Researcher: The target is a BolA-like protein from Saccharomycetales: MWKIAIRRYTTLGLDPAEKHIYDKLQKALDPKSLFVKDVSGGCGSMYAINIESKAFNGINVVKQHRLVNSILKDEISKWHGLQLVTKPVKD

The starting binder is an antibody Fv, numbered sequentially along each chain: VH: QVQLLESGGKLVKPGGSLRLSCAASGFTFSSYRMIWIRQAPGKGLEWISYINANGSFKIYADSLMGRFTISRDNAKNSLYLQMNSLRTEDTAVYYCARGNGGGGGGRNPWDGLDHWGQGTLVTVSS VL: DIVMTQSPLSLPVTPGEPASISCRSSQSLAPNERFNFLEWYLQKPGQSPQLLIYLASNRFSGVPDRFSGSGSGTDFTLKISRVEAEDAGVYYCMQSLQRLYTFGGGTKVEIK

Predicted complex (target, then binder):
């Protein structure tokens, strides 16, 4: 049972709800960097998210935020707040 | 109003086992992450284990080498630490702490330790 | 793990004088440039630690305004504008960015 309930890779340290959001954004946007943290004290109702992705290249911040909101539509509908930072990747 | 009270610390021989308890009151225990921290005599603070609100996710410090198990009983408002194969370097005061910095209703990303118990002393000596 | 380094190790202070404690992290604690995930705790003699400052600069409820936190990224400072006898103890910084959270080694403030 320990392997079901225990996350061994401590450098990420994400709880199950944070990991769900992280994995969803990772799959959808293949980010260069991604930060996800529940800021509601573990209630799962407020998140801080920082994403750096090539998917944001060439579009303004409003469109970048709309893209994230569309990916997380079902999750955000249940939240009380979201602190979102998006950043394009440029070489 | 928030109160955390550790118990169960005592003198134990190396290789022995001990179970610590933390009784919580003054808040909705089942809604909060809980943490064990220890402090060896004359030394600093070490975060050793974390458990989420429903008990489904747990993290342990690598230094424990798999010897300790955190658990909670939300019906009894209690947090536990089962310690096995105890070593002299496990000698410390053990604190339970509540995760979530007073800003649980605020719009900040903080989930640090806002309340600590008084600690219980575990001594591992032959 | 994120390593937290405090200085000085010991700080003798005359009552009424200011005190300043430094904390440095091995990596930035400001991933979104809005919040610095650093806390300050005080452990008075014979007591458990108590929270003073969260997110680098916010005083916890009931903490006197003589305590202030500042800094960003990797370098942080706790200041006590006028030290009182009750401020004696060991001060710890802690990063709250990456679980497992880690503490600095502590700074012992002694009243002369």
């Amino acid at each position: 049972m320990w392997k079901i309930a225990i996350r061994r890779y401590t450098t990420l340290g994400l709880d199950p709800a944070e990991k769900h959001i992280y994995d969803k954004l990772q799959k959808a946007l293949d980010p260069k960097s991604l930060f996800v943290k529940d800021v509601s004290g573990g209630c799962g109702s407020m998140y801080a998210i920082n994403i750096e992705s090539k998917a944001f290249n060439g579009i303004n911040v409003v469109k970048q935020h709309r893209l994230v909101n569309s990916i997380l539509k079902d999750e955000i509908s249940k939240w009380h707040g979201l602190q979102l930072v998006t950043k394009p990747v440029k070489d | 109003q928030v109160q955390l009270l550790e118990s169960g610390g005592k003198l134990v021989k190396p290789g022995g086992s001990l179970r610590l308890s933390c009784a919580a009151s003054g808040f909705t225990f089942s809604s909060y992450r809980m943490i064990w921290i220890r402090q060896a005599p004359g030394k600093g603070l070490e975060w050793i284990s974390y458990i989420n609100a429903n008990g489904s996710f747990k993290i342990y410090a690598d230094s424990l080498m798999g010897r300790f198990t955190i658990s909670r009983d939300n019906a009894k408002n209690s947090l536990y630490l089962q310690m096995n194969s105890l070593r002299t370097e496990d000698t410390a005061v053990y604190y339970c702490a509540r995760g979530n910095g007073g800003g649980g209703g605020g719009r900040n990303p903080w989930d640090g330790l806002d309340h600590w118990g008084q600690g219980t002393l575990v001594t591992v000596s032959s | 793990d994120i390593v937290m380094t405090q200085s000085p190790l010991s700080l003798p202070v005359t009552p009424g004088e200011p005190a300043s404690i430094s904390c440095r992290s091995s990596q930035s604690l400001a991933p979104n440039e809005r919040f610095n995930f650093l806390e300050w705790y005080l452990q008075k003699p014979g007591q458990s630690p108590q929270l003073l400052i969260y997110l680098a600069s916010n005083r916890f409820s009931g903490v006197p305004d003589r305590f202030s936190g500042s800094g960003s990224g990797t370098d942080f400072t706790l200041k006590i504008s006028r030290v009182e006898a009750e401020d004696a103890g060991v001060y710890y910084c802690m990063q709250s960015l990456q679980r497992l959270y880690t503490f600095g080694g502590g700074t012992k403030v002694e009243i002369k």

Where do they meet?

Modeller: All structures and binding effects here are computed predictions, not laboratory measurements. The light chain lies against target strands bearing Phe35, Lys37, Asn50 and Gln83. The heavy chain reaches target Gly13 to Pro16, along with Lys37, Val39 and Gly41.

Researcher: What does heavy-chain S31R+R33F+F57R+N108H do?

Modeller: Arg33 rests against target Gly41, which Ser31 grazes. Phe57 covers target Leu14, Asp15 and Pro16, and Asn108 brushes target Val39 and Gln83. Computed binding goes down, so the starting design remains the running best. The mutant has no reliable pose, leaving the cause open.

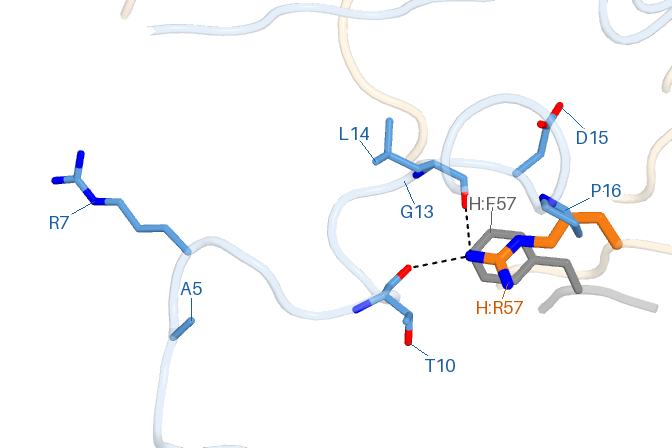
Heavy-chain F57R near target Leu14, Asp15 and Pro16, with the old side chain gray, the new one orange and target residues blue. Each close-up shows one of several predicted models, with close polar atoms joined by dashes; the text counts only contacts that most of the models share.

Researcher: And light-chain F60A?

Modeller: Phe60, in CDR-L2, has no stable contact with the target. Computed binding goes up, and this mutant becomes the running best. Ala60 makes no lasting contact either, but the backbone of heavy-chain Gly106 gains a hydrogen bond to target Gln83, and heavy-chain Pro109 now meets target Lys37. The effect is presumably indirect.

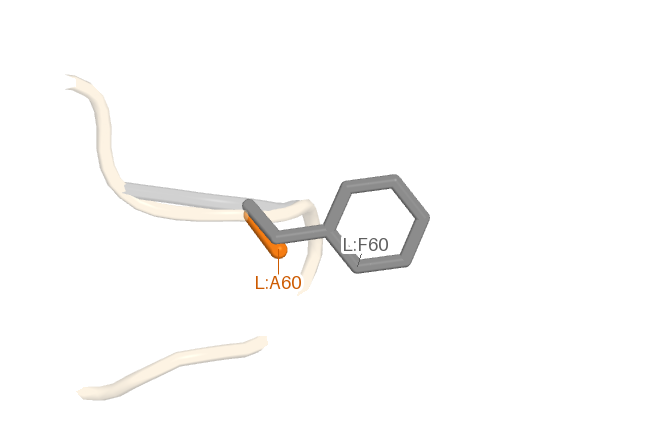
Light-chain F60A, with the old binder overlaid on the new pose and no target residue close enough to draw.

Researcher: How about heavy-chain R33N+G104H+P109D with light-chain P31D?

Modeller: In the running best, Arg33 touches target Gly41 and hydrogen-bonds to the backbone of target Asp38. Gly104 grazes target Val39 and Met46. Both prolines lie against target Phe35, with Pro109 also on target Lys37. Computed binding goes down sharply, and the edits are dropped. No dependable pose emerges, though placing two carboxylates beside an aromatic ring may be costly.

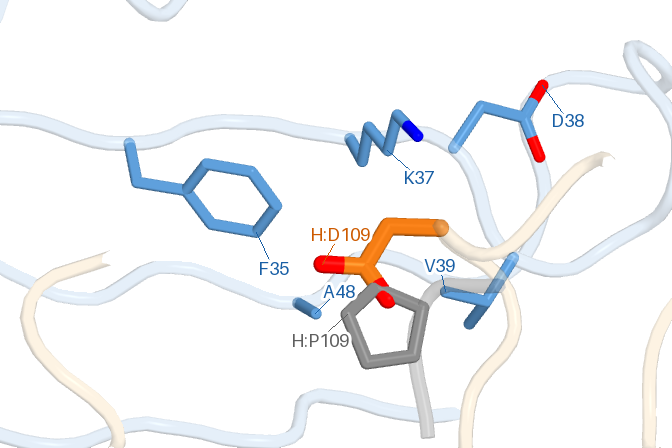
Heavy-chain P109D, overlaid on the earlier design's pose, near target Phe35, Lys37 and Val39.

Researcher: What happens with heavy-chain R33S+F57Y?

Modeller: These replace the arginine at target Asp38 and Gly41 and the ring over target Leu14 to Pro16. Computed binding goes far down, so neither is kept. Tyrosine adds only a hydroxyl, but the pose is uncertain and the two edits' effects cannot be separated.

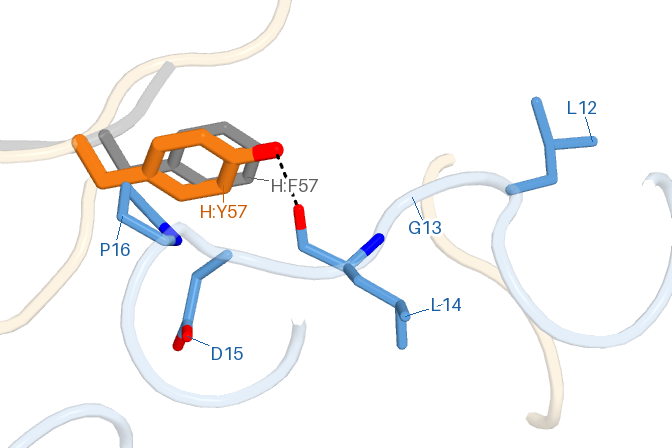
Heavy-chain F57Y beside target Leu14, Asp15 and Pro16.

Researcher: And heavy-chain R33K+G104D with light-chain F37L+L97V?

Modeller: Arg33 and Gly104 sit as before, while light-chain Phe37 leans on target Phe35 and Leu97 skims target Lys37. Here computed binding goes down, and the running best stands. Most of these edits conserve chemical character, but without a trustworthy pose the loss is unexplained.

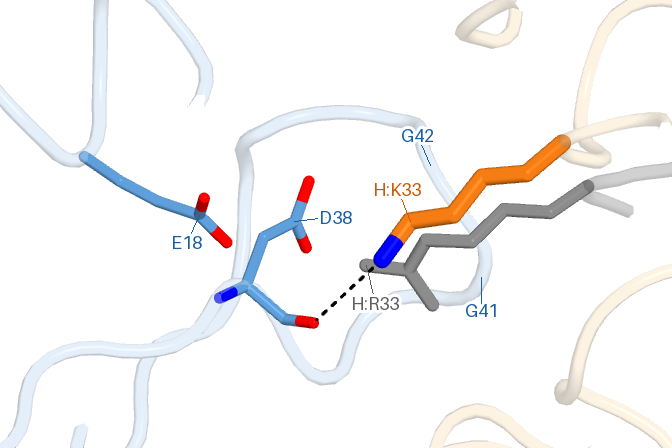
Heavy-chain R33K near target Glu18, Asp38 and Gly41.

Researcher: What about heavy-chain Y32R+F57L+N108A with light-chain F37M?

Modeller: Tyr32 lightly touches target Gly41, as Asn108 does target Val39 and Gln83. Phe57 covers target Leu14 to Pro16, and Phe37 meets target Phe35. Computed binding goes down steeply, and the mutant is set aside. Its placement is unresolved, so the loss of two flat aromatic faces is only a possible cause.

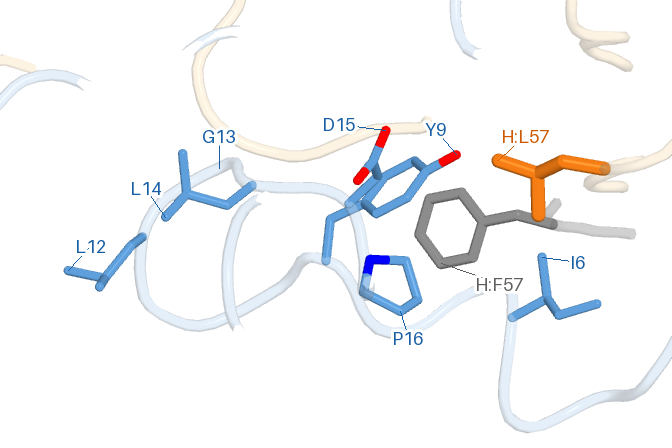
Heavy-chain F57L beside target Leu14, Asp15 and Pro16.

Researcher: How does heavy-chain R33D+I59F+N108D with light-chain Y101I fare?

Modeller: Besides the Arg33 and Asn108 contacts, this alters Ile59, which rests on target Gly13, and Tyr101, which grazes target Lys37. Computed binding goes down a long way, and nothing carries forward. Charge reversal or crowding could contribute, but there is no credible pose to show either.

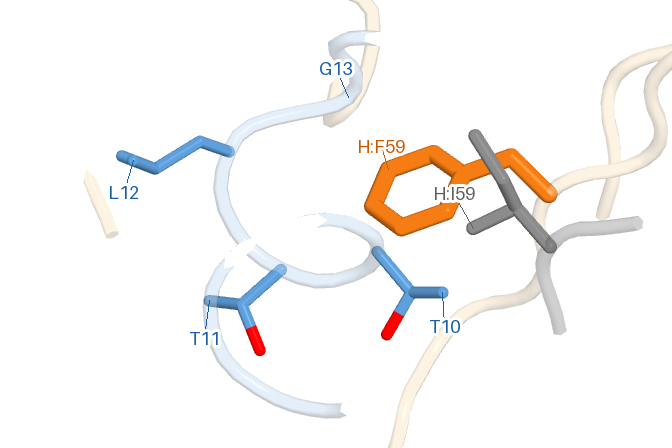
Heavy-chain I59F near target Thr10 to Gly13.

Researcher: What does light-chain E33P do?

Modeller: Glu33, in CDR-L1, forms a salt bridge with target Lys87. Computed binding is about unchanged, so the running best stays. Pro33 finds no steady partner, and heavy-chain Pro109 loses its packing against target Lys37. The salt bridge seems to add little, as is common for charge pairs competing with water.

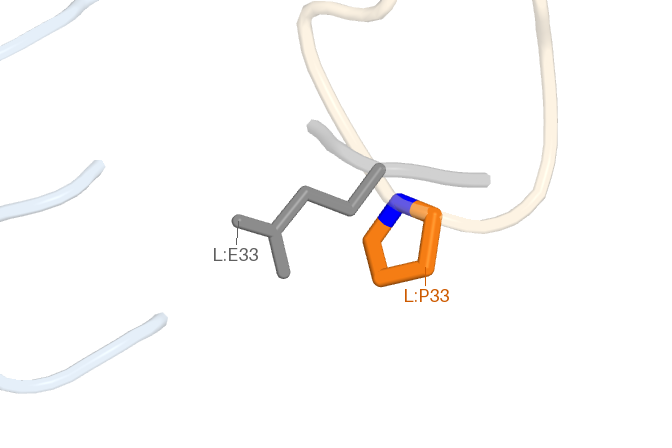
Light-chain E33P, with the old binder overlaid on the new pose and no target residue close enough to draw.

Researcher: And heavy-chain P109Y with light-chain N32H?

Modeller: Pro109, in CDR-H3, contacts target Phe35 and Lys37, and Asn32, in CDR-L1, contacts target Asn50. Computed binding goes up, and both edits join the running best.

The pose shifts. Tyr109 lies on target Val39 and Met46, while His32 fits against target Phe35, Ala48, Ile49 and Gln83, hydrogen-bonding to the Gln83 backbone. Light-chain Arg34 also bonds to Gln83, and light-chain Phe35 reaches target Ala48. Heavy-chain Arg33 moves its hydrogen bond from the backbone of target Asp38 to that of Gly41, and heavy-chain Gly106 loses its bond. The larger rings probably cover the strands' nonpolar surface better, though neither edit can be credited alone.

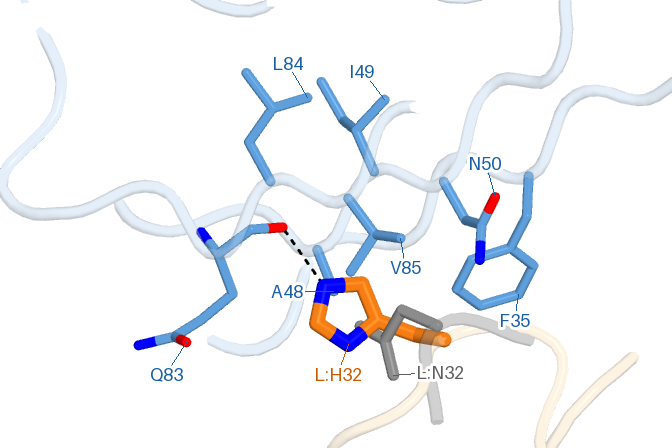
Light-chain N32H, with the old binder overlaid on the new pose, near target Phe35, Ala48, Asn50 and Gln83.

Researcher: How about light-chain L100P?

Modeller: Leu100, in CDR-L3, makes no consistent target contact. Computed binding goes down, so the running best keeps leucine. Pro100 makes none either, but the pose moves and heavy-chain Arg33 loses its hydrogen bond to target Gly41. Proline may reshape the loop unfavorably in this background.

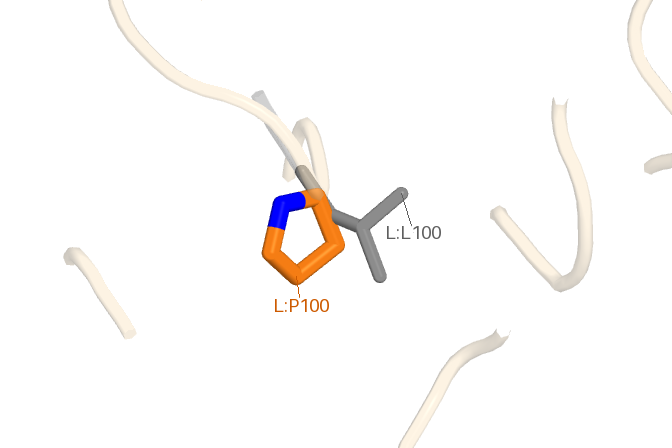
Light-chain L100P, with no target residue close enough to draw.

Researcher: What about heavy-chain F57D with light-chain E33D?

Modeller: Phe57 still covers target Leu14 to Pro16, and Glu33 pairs with target Lys87. Computed binding goes down markedly, and both edits are discarded. Asp33 keeps the salt bridge, but Asp57 touches only target Asp15 and Pro16. Heavy-chain Tyr109 also leaves target Met46, and light-chain Tyr101 loses a hydrogen bond to target Lys37. A likely cost is trading hydrophobic contact with Leu14 for a negative charge beside Asp15.

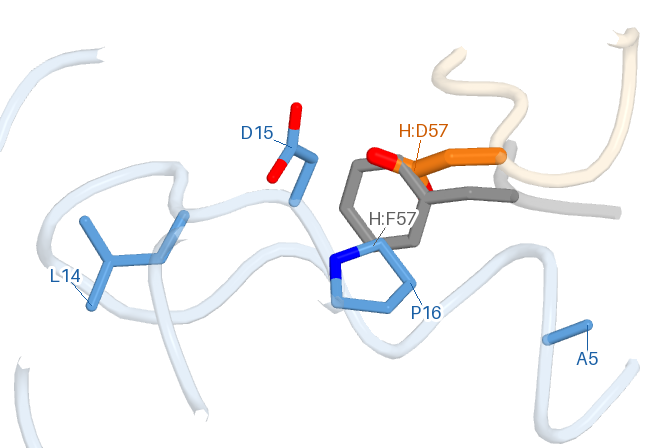
Heavy-chain F57D beside target Leu14, Asp15 and Pro16.

Researcher: And heavy-chain R33V with light-chain E33P+R34T+L100P?

Modeller: Arg33 touches and hydrogen-bonds to target Gly41, Glu33 pairs with target Lys87, Arg34 bonds to target Gln83, and Leu100 has no steady contact. Computed binding goes up sharply, making this the running best.

Val33 only skims target Gly41 and Gly42, Pro33 rests on target Val85, Thr34 keeps the Gln83 bond, and Pro100 remains without a partner. Heavy-chain Gly106 gains a backbone hydrogen bond to target Ser45, heavy-chain Trp110 meets target Gly41, and light-chain His32 adds target Asn50. Target Lys37 loses its links to heavy-chain Asp111 and light-chain Tyr101.

Replacing long charged side chains with compact ones may let the loops settle closer. Neither proline helps alone in its earlier background, so context or the other edits probably matter.

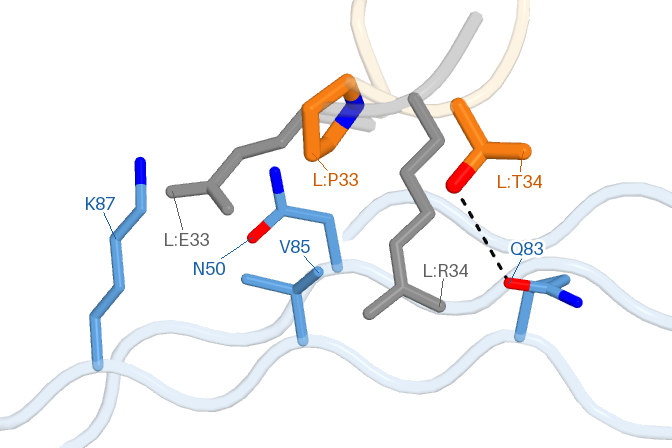
Light-chain E33P+R34T near target Asn50, Gln83, Val85 and Lys87.

Researcher: What happens with heavy-chain F57K?

Modeller: This CDR-H2 ring again lies over target Leu14, Asp15 and Pro16. Computed binding goes far down, so phenylalanine stays. Lys57 hardly reaches Asp15, and light-chain Arg99 loses its hydrogen bond to target Gly13 and its salt bridge with Asp15. As a lone edit, it suggests that this patch needs a broad nonpolar face more than an opposite charge.

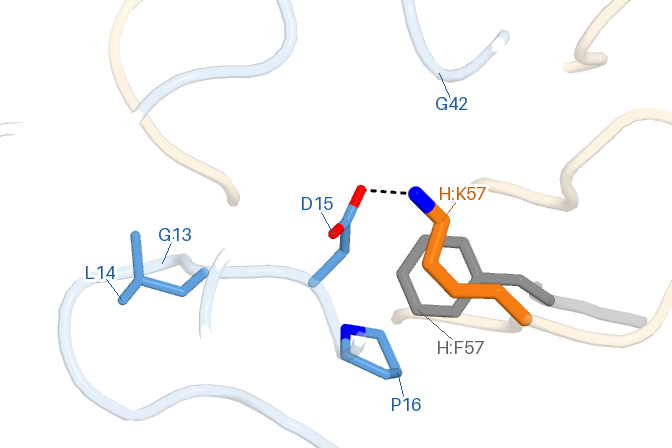
Heavy-chain F57K beside target Gly13 to Pro16.

Researcher: How does heavy-chain Y109H with light-chain L97G fare?

Modeller: Tyr109 covers target Val39 and Met46 and now hydrogen-bonds to target Gln83. Leu97 sits against target Phe35, with its backbone bonded to target Lys37. Computed binding goes down, leaving the running best in place. His109 only brushes target Val39 and Ser40, and Gly97 scarcely reaches leucine's partners. Heavy-chain Gly106 and Arg107 lose target Ser45 and His80, respectively. Both smaller residues probably leave space unfilled.

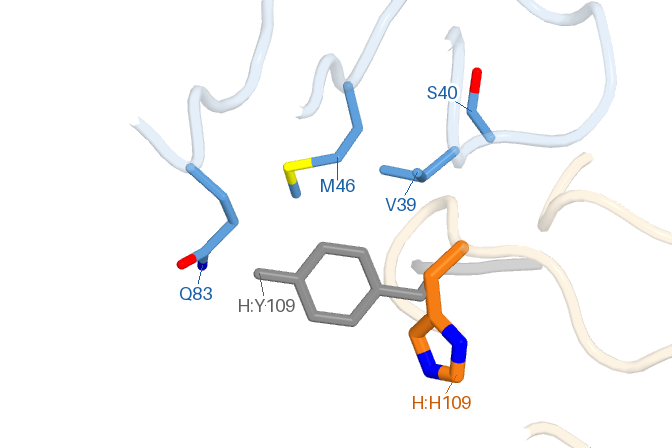
Heavy-chain Y109H near target Val39, Ser40, Met46 and Gln83.

Researcher: And heavy-chain S56Y+Y109W?

Modeller: Ser56 has no stable target contact, while Tyr109 engages target Val39, Met46 and Gln83. With this pair computed binding goes down, and neither edit is kept. Tyr56 finds no lasting partner. Trp109 touches the same residues as tyrosine but lacks the Gln83 hydrogen bond, which may explain the loss, although S56Y could contribute.

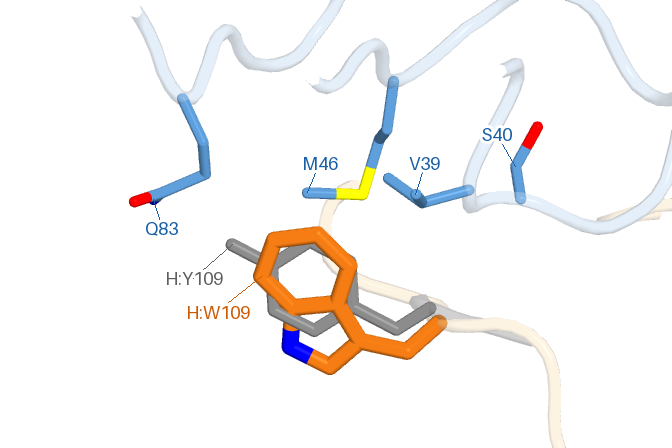
Heavy-chain Y109W near target Val39, Ser40, Met46 and Gln83.

Researcher: Which design is best overall?

Modeller: The one with heavy-chain R33V+P109Y and light-chain N32H+E33P+R34T+F60A+L100P, whose computed binding is far above the start: VH: QVQLLESGGKLVKPGGSLRLSCAASGFTFSSYVMIWIRQAPGKGLEWISYINANGSFKIYADSLMGRFTISRDNAKNSLYLQMNSLRTEDTAVYYCARGNGGGGGGRNYWDGLDHWGQGTLVTVSS VL: DIVMTQSPLSLPVTPGEPASISCRSSQSLAPHPTFNFLEWYLQKPGQSPQLLIYLASNRASGVPDRFSGSGSGTDFTLKISRVEAEDAGVYYCMQSLQRPYTFGGGTKVEIK

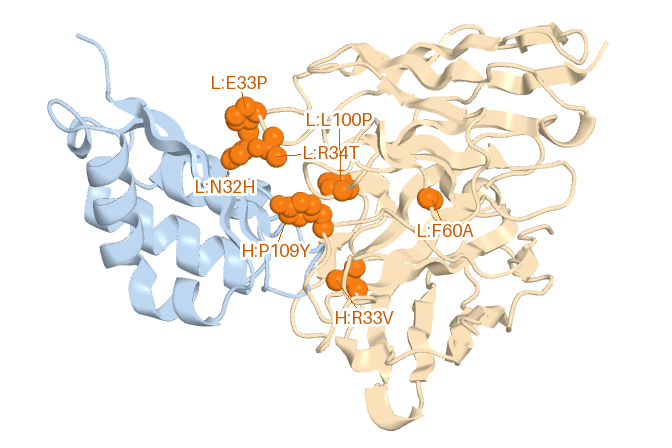
The final complex, with the target pale blue, the binder pale orange and side chains that differ from the start as orange spheres.

Researcher: What does this target want from a binder?

Modeller: On the heavy chain, the predictions favor phenylalanine at 57 over target Leu14 to Pro16, and tyrosine at 109, offering a ring to target Val39 and Met46 and a hydrogen bond to Gln83.

On the light chain, they favor His32 spread across the target's strands, with Pro31, Phe37 and Leu97 giving nonpolar cover to target Phe35, and positive Arg99 pairing with target Asp15 and Glu18. Compact light-chain Pro33 on target Val85 and Thr34 at target Gln83 are favored as a set with light-chain Pro100 and heavy-chain Val33. Light-chain Ala60 appears to help indirectly.

The predictions argue against either charge at heavy-chain 57, where every replacement occurs in a mutant with lower computed binding. Less certainly, they discourage exchanging heavy-chain Tyr109 for histidine or tryptophan, or thinning the nonpolar cover around target Phe35.